# Side-chain swaps in a minibinder against a Bacteroidales HTH AsnC-type domain-containing protein

Target sequence: MENITIFADIIRVNISFVILGTSPKEYYSMEILDKTDLQILRVLQNNSRLTTKELAAKVNLSPTPVFERVKRLEANGYIKKYVAVLDPAKLNRGFVVFCSVKLRRLNRDIAAEFTRIVREIPEVTECYNISGDYDYLLKIHAPDMKYYQEFIINVLGTIESMGSLMSTFVMDEVKHEYGIPL

Starting 74-residue minibinder: MPRRDFSFEVFMIIPEEAAEEIVRGFEEALRDYEERVAREDPDVEFTSDIRVEDLGGGFVKLIVKFRLRRRPRD

Structure prediction before any mutation:
Amino acid sequence: MENITIFADIIRVNISFVILGTSPKEYYSMEILDKTDLQILRVLQNNSRLTTKELAAKVNLSPTPVFERVKRLEANGYIKKYVAVLDPAKLNRGFVVFCSVKLRRLNRDIAAEFTRIVREIPEVTECYNISGDYDYLLKIHAPDMKYYQEFIINVLGTIESMGSLMSTFVMDEVKHEYGIPL
Amino acid sequence: MPRRDFSFEVFMIIPEEAAEEIVRGFEEALRDYEERVAREDPDVEFTSDIRVEDLGGGFVKLIVKFRLRRRPRD
């Protein structure tokens, strides 16, 4: 029942985007962002260590209006945070597994408990509620297969809401872009 | 530790030539887990099963199951 409701909400949002060209909320908000704002976002998502002066040069403005635009973009939530992108292989975390999880029973309380627990598991770097035969998709970083085997048994296998888990191993990372198309 | 009836399944598709070593790794991890459960809660019964299904093309499906049950005589 809840899976059908969640799915209908996802479809409704996507249909609204297709029909209007933006989500209902963003349709109103489009009048706030201009071409310069978008150029700033494009530059920043590729290199956020630029000084205000360097960024201003790239968008052909003086530093003061660029500084003010960046602060507005941060304040309005278009820029959520700044982080370093790390190389997992160099940090002995290069063994990547996607796990498709089917809960024993899907209802709101069980799903909430599962997600609460998963948020506290550091090996799990991404978790998505998904459509289809499984309920969640996790991305896991580990040093090697032996570590992952023990993690499945001793960590994931202790979560009572878990029913089954399918492991899909990353053999090669063909493409991994951190920005979004603007 | 689970306090009641609980079962868990893990599936993976792996190269056929890796199956023996990976199965051995799971057998070791499950044995260690069983020993820990027995020490911490002797009223809990642990069972496990590992199966390997040939998928063809040099790949197998590994299926690992384990189950915890409270012993009925308590």

The site on this AsnC-type protein comprises a helical stretch from Met145 to Thr158, a short loop containing Glu160 and Met162, and a strand from Gly163 to Phe169, with Tyr134 nearby. The binder's first strand pairs with the target strand through backbone hydrogen bonds, while its first helix lies against the target helix. Residues named below with numbers above 100 belong to the target, and the rest to the binder.

All structures and binding outcomes here are computed, not measured. Each mutant is made from and compared with the current lead, initially the starting design.

## I22E/G25Y/F26T

The predicted effect of I22E/G25Y/F26T is negative, and the mutant cannot be placed reliably on the target. In the current lead, binder helix residues Ile22 and Phe26 cover target Met145, Gln149, Ile152 and Ile153, while Gly25 grazes Gln149. Charge at 22, bulk at 25 or lost aromatic surface at 26 could each disturb this largely nonpolar fit.

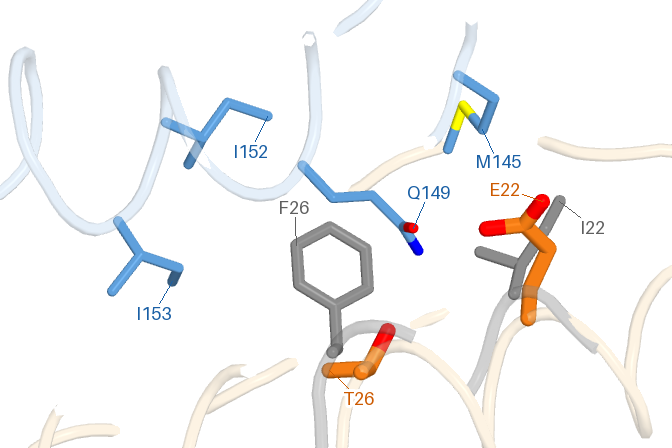
F26T and I22E overlaid on the earlier pose near Met145, Gln149, Ile152 and Ile153, with old side chains gray, new ones orange and target residues blue. Each close-up shows one of several predicted models, with close polar atoms joined by dashes; the text goes by what most predictions agree on, which may be fewer bonds.

## F6Q/E9Y

F6Q/E9Y leaves predicted binding essentially unchanged and is not kept. On the binder's first strand, Phe6 rests against target Gly157, Ile159 and Glu160, whereas Gln6 only brushes Glu160. A new salt bridge from binder Arg3 to Glu160 may compensate. Tyr9 preserves the hydrogen bonds to target Gly163 and Leu165, which use only backbone atoms, and the contact with Ser164.

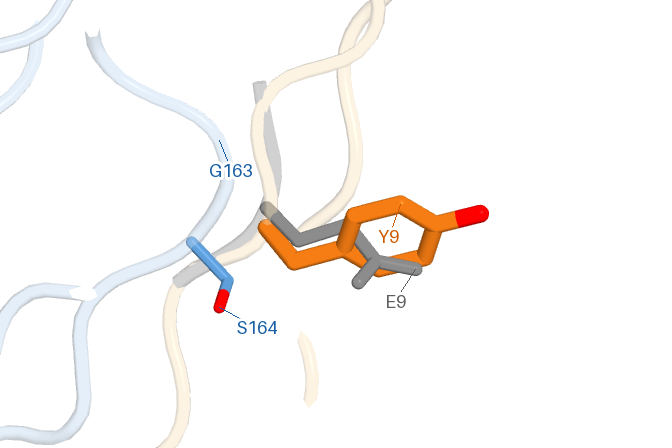
E9Y beside target Gly163 and Ser164.

## S7E/I22Q

The predicted effect of S7E/I22Q is neutral, so the current lead stays. Strand residue Ser7 makes a backbone hydrogen bond to target Arg104, which Glu7 lacks. Gln22 retains the Met145 contact and backbone hydrogen bond to Gln149, and its amide adds a further bond to Gln149. Binder Met12 also reaches Tyr148. The gains and the loss may cancel.

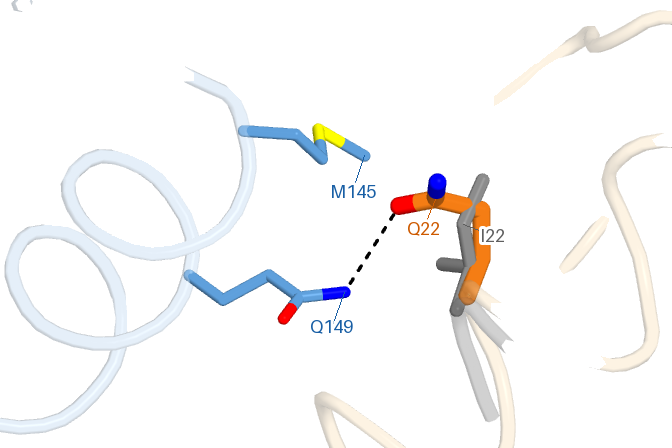
I22Q beside target Met145 and Gln149.

## F8Y/V10A/F26L

F8Y/V10A/F26L is a poorer predicted binder, with no dependable docking arrangement. Binder Phe8 normally nestles among target Ile152, Leu156, Gly157, Met162 and Leu165, and both Val10 and Phe26 also meet Ile152. The swaps add a hydroxyl to this oily cluster and shrink two of its side chains, plausibly loosening it.

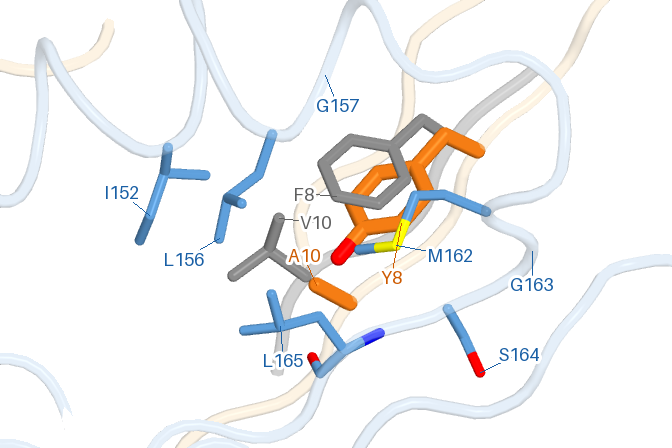
F8Y and V10A overlaid on the earlier pose near target Ile152, Leu156, Gly157, Met162 and Leu165.

## R4Y/M12N

For R4Y/M12N the predicted effect is negative, and the binding geometry becomes uncertain. Binder loop residue Arg4 has only a glancing contact with target Glu160, but strand residue Met12 lies against Met145, Ser167 and Phe169. Short, polar asparagine seems ill suited to covering that surface, although the loop swap may contribute.

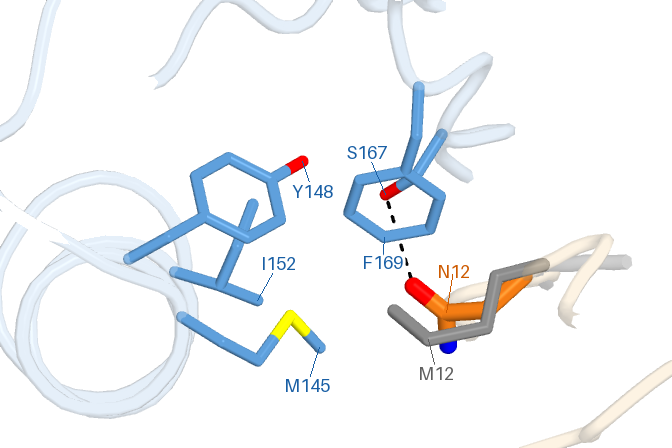
M12N near target Met145, Ser167 and Phe169.

## P2Y/F6H

P2Y/F6H is a much better predicted binder and becomes the current lead. Pro2 scarcely meets target Glu160, and Tyr2 has no persistent partner. His6 gives up the contact of Phe6 with Ile159, stays against Glu160 and hydrogen-bonds to the Gly157 backbone. Binder Val10 also gains Leu165. A ring with polar atoms may suit the exposed backbone at the end of the target helix, though the two swaps are not separated.

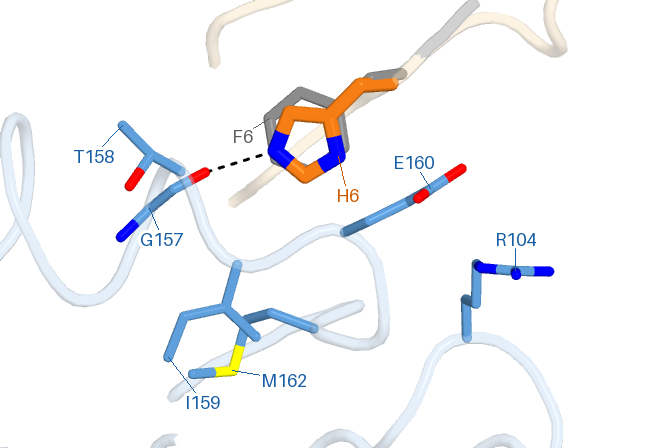
F6H near target Gly157, Ile159 and Glu160.

## F8Y/A29G/Y33W

The predicted effect of F8Y/A29G/Y33W is strongly negative, leaving no trustworthy model of the complex. In the current lead, binder helix residues Ala29 and Tyr33 flank target Ile153, with Tyr33 also meeting Thr158. Glycine removes a methyl group and can weaken a helix, while tryptophan needs more room. Tyr8 again brings a hydroxyl into nonpolar surroundings.

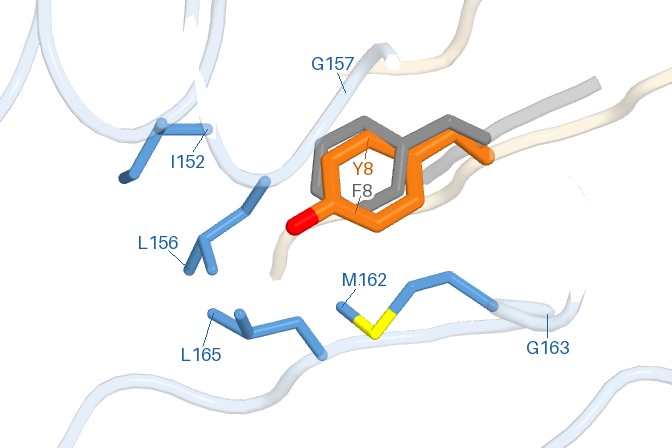
F8Y among target Ile152, Gly157, Met162 and Leu165.

## H6L/R36S

H6L/R36S is a far poorer predicted binder whose position on the target is unresolved. Leucine cannot reproduce the side-chain hydrogen bond from binder His6 to target Gly157. Serine is probably too short to replace Arg36, which reaches from the binder helix to bond with Asn154. Either loss could matter.

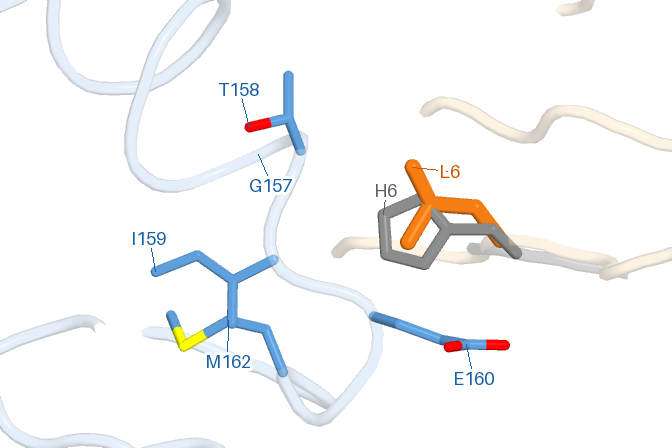
H6L near target Gly157, Ile159 and Glu160.

## F8N/R36H

With F8N/R36H, the predicted effect is large and negative, and no reliable binding mode emerges. Asn8 puts a small amide where phenylalanine contacts target Ile152, Gly157, Met162 and Leu165, likely leaving that patch poorly filled. His36 has less reach than arginine and may miss Asn154.

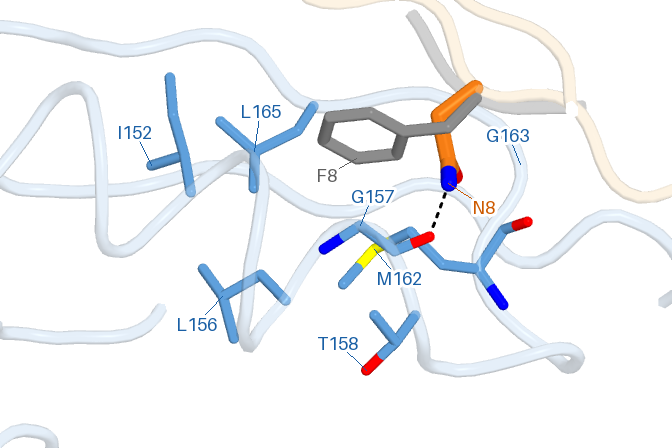
F8N among target Ile152, Gly157, Met162 and Leu165.

## F26W/F66Y

F26W/F66Y proves a much poorer predicted binder. Trp26 adds target Ile152 to the Gln149 and Ile153 contacts of Phe26. On the binder's third strand, Tyr66 trades the nonpolar contacts of Phe66 with Ile153 and Gly157 for a hydrogen bond to the Gly157 backbone. Meanwhile, binder Val10 loses Ile152 and Leu165, and Ala29 loses Ile153. The larger side chains may gain their contacts by displacing neighbors.

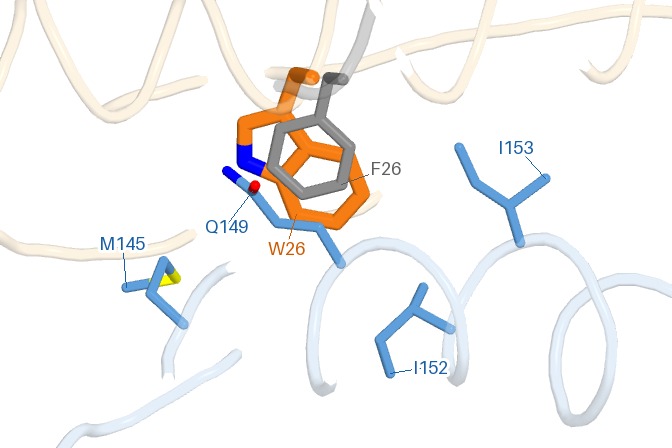
F26W beside target Gln149, Ile152 and Ile153.

## G25S/R36N

A strongly negative predicted effect follows G25S/R36N, with the binder's placement left in doubt. Binder Gly25 only skims target Gln149, but even serine might crowd the space between the helices. Asn36, like serine and histidine before it, is shorter than arginine and may not span the gap to Asn154.

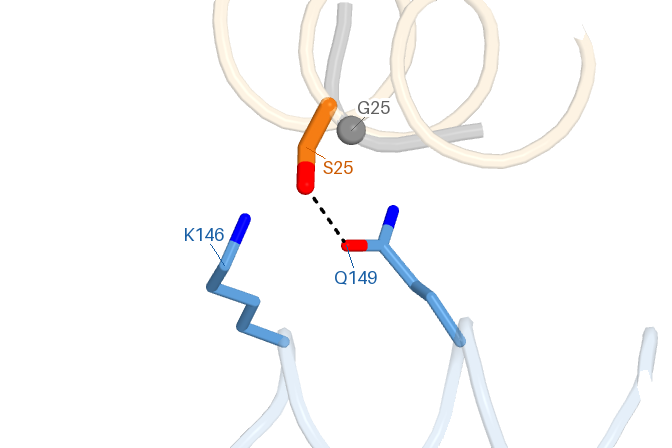
G25S near target Lys146 and Gln149.

## M12R/I22V

M12R/I22V is a far poorer predicted binder and yields no convincing docked structure. Binder Met12 and Ile22 both lie against target Met145 in the current lead, with Met12 extending to Ser167 and Phe169. Arginine brings charge to this mostly nonpolar patch and valine shortens its neighbor, so both could weaken the fit.

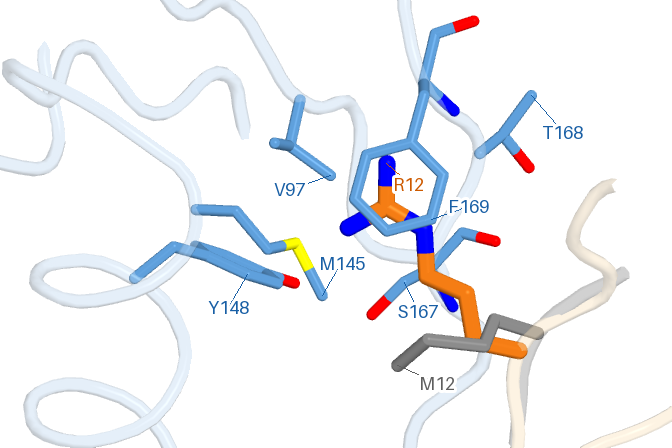
M12R overlaid on the earlier pose near target Met145, Ser167 and Phe169.

## I13V/G25E/Y33F

The predicted effect of I13V/G25E/Y33F is strongly negative. The swapped sites change little: Val13 still skims target Ser167 and Phe169, Glu25 brushes Lys146 as well as Gln149, and Phe33 keeps Ile153 and Thr158. Elsewhere, binder His6 gains Met162, but Val10 loses Leu165 and Ala29 loses Ile153. A side chain at 25 may shift the helix, though the contacts do not fully explain so large a drop.

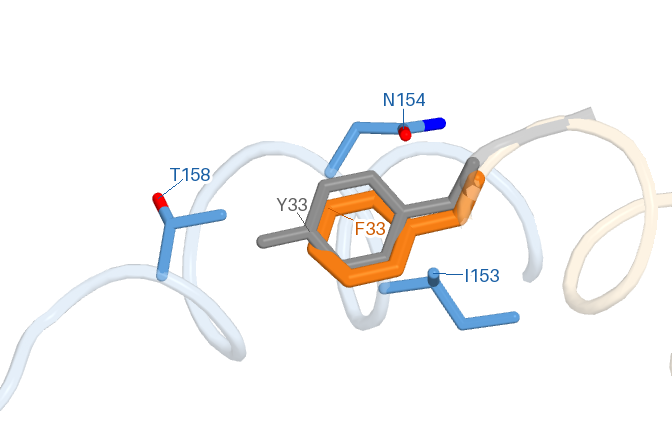
Y33F near target Ile153, Asn154 and Thr158.

## F11R/Y33F

F11R/Y33F is a better predicted binder and takes over as the current lead. Arg11 preserves the strand's backbone hydrogen bonds to target Leu165 and Ser167, and exchanges the Met166 contact of Phe11 for a hydrogen bond to Tyr134. Phe33 holds the same contacts as tyrosine, while binder Glu9 loses Ser164. The long polar reach of arginine is a plausible source of the gain, but neither swap is tested alone.

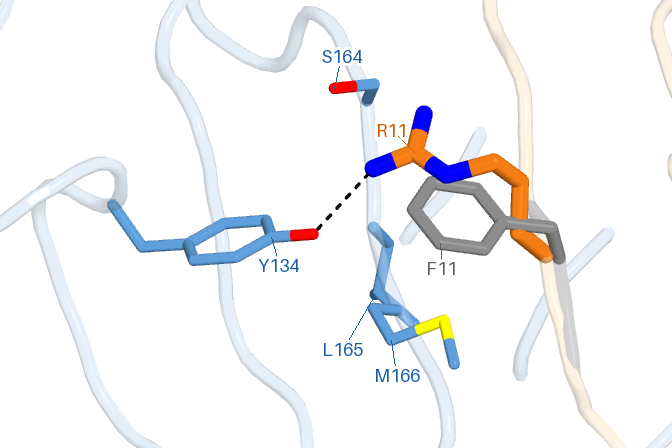
F11R near target Tyr134, Leu165 and Met166.

## I13L/F26M/F66A

I13L/F26M/F66A has a large negative predicted effect, and its orientation on the target is uncertain. In the current lead, binder Ile13 rests against target Met166, Phe26 against Gln149 and Ile153, and Phe66 against Ile153 and Gly157. Removing both rings probably strips much of the cover from Ile153, and leucine favors a strand less than isoleucine does.

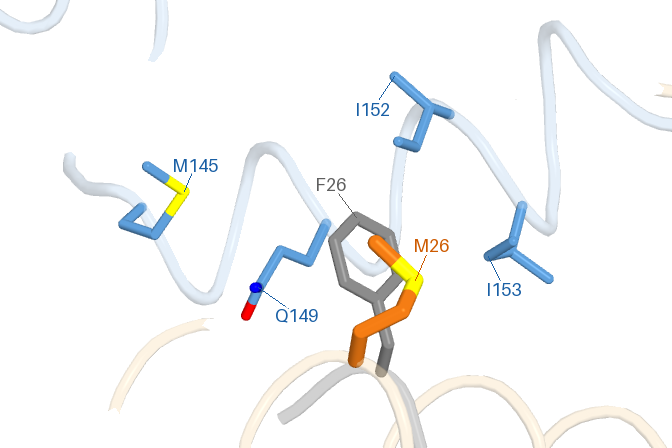
F26M beside target Gln149, Ile152 and Ile153.

## Y2P/F59E/L62V

Y2P/F59E/L62V is a better predicted binder and is carried forward. None of these positions, one in the binder's opening loop and two on its third strand, contacts the target consistently before or after. Binder Ile14 gains a contact with target Phe169, while Asp32 comes close to the like-charged Glu150. The benefit may arise indirectly through the binder's fold, but the contacts do not establish a cause.

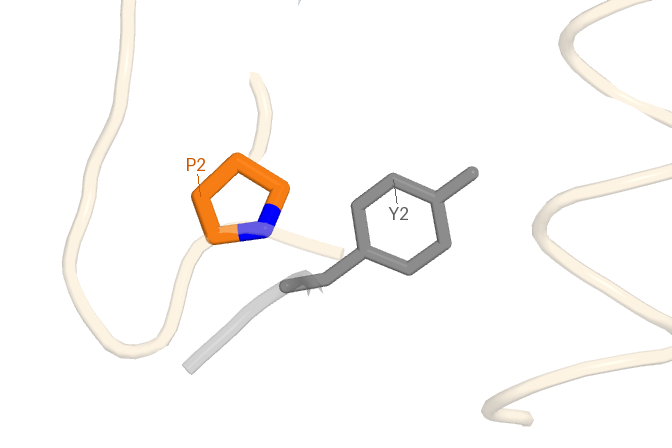
Y2P, with no target residue close enough to be drawn.

## The resulting design

The best design overall is F6H/F11R/Y33F/F59E/L62V, with proline restored at position 2. It is a much better predicted binder than the starting design, and its interface is modelled with confidence.

Final sequence: MPRRDHSFEVRMIIPEEAAEEIVRGFEEALRDFEERVAREDPDVEFTSDIRVEDLGGGEVKVIVKFRLRRRPRD

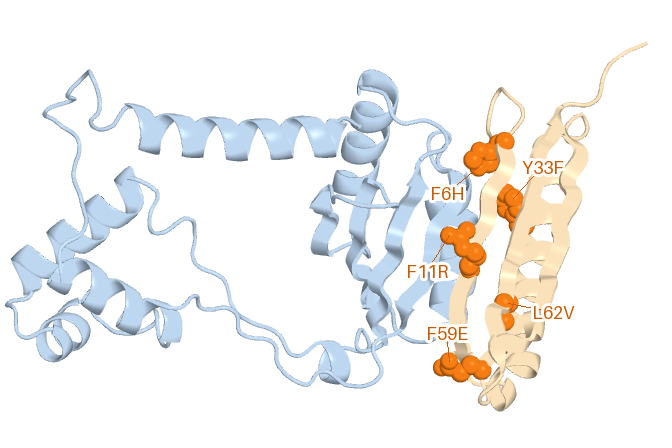
The final complex, with the target pale blue, the binder pale orange and side chains that differ from the start as orange spheres.

## What the predictions favor

The predictions favor a binder strand that pairs, through the backbone of positions 9 and 11, with target Gly163, Leu165 and Ser167. Beside it lies a snug nonpolar layer: binder Phe8 and Val10 over Ile152 and Leu165, Met12 and Ile14 against Phe169, Ile13 against Met166, and Phe26, Ala29, Leu30, Phe33 and Phe66 around Ile153. Position 22 covers Met145 and appears to accept isoleucine or glutamine.

Around this layer, the models favor polar side chains that reach a specific target partner: His6 to the Gly157 backbone, Arg11 to Tyr134 and Arg36 to Asn154.

Changes to avoid are polar groups at 8 or 12, larger or smaller replacements for Phe26 and Phe66, any side chain at Gly25, and shorter residues at 36. A new hydrogen bond seems a poor trade when it costs surrounding nonpolar contacts. Because every mutant combines swaps, these preferences are inferred from recurring patterns and are not established for any single position.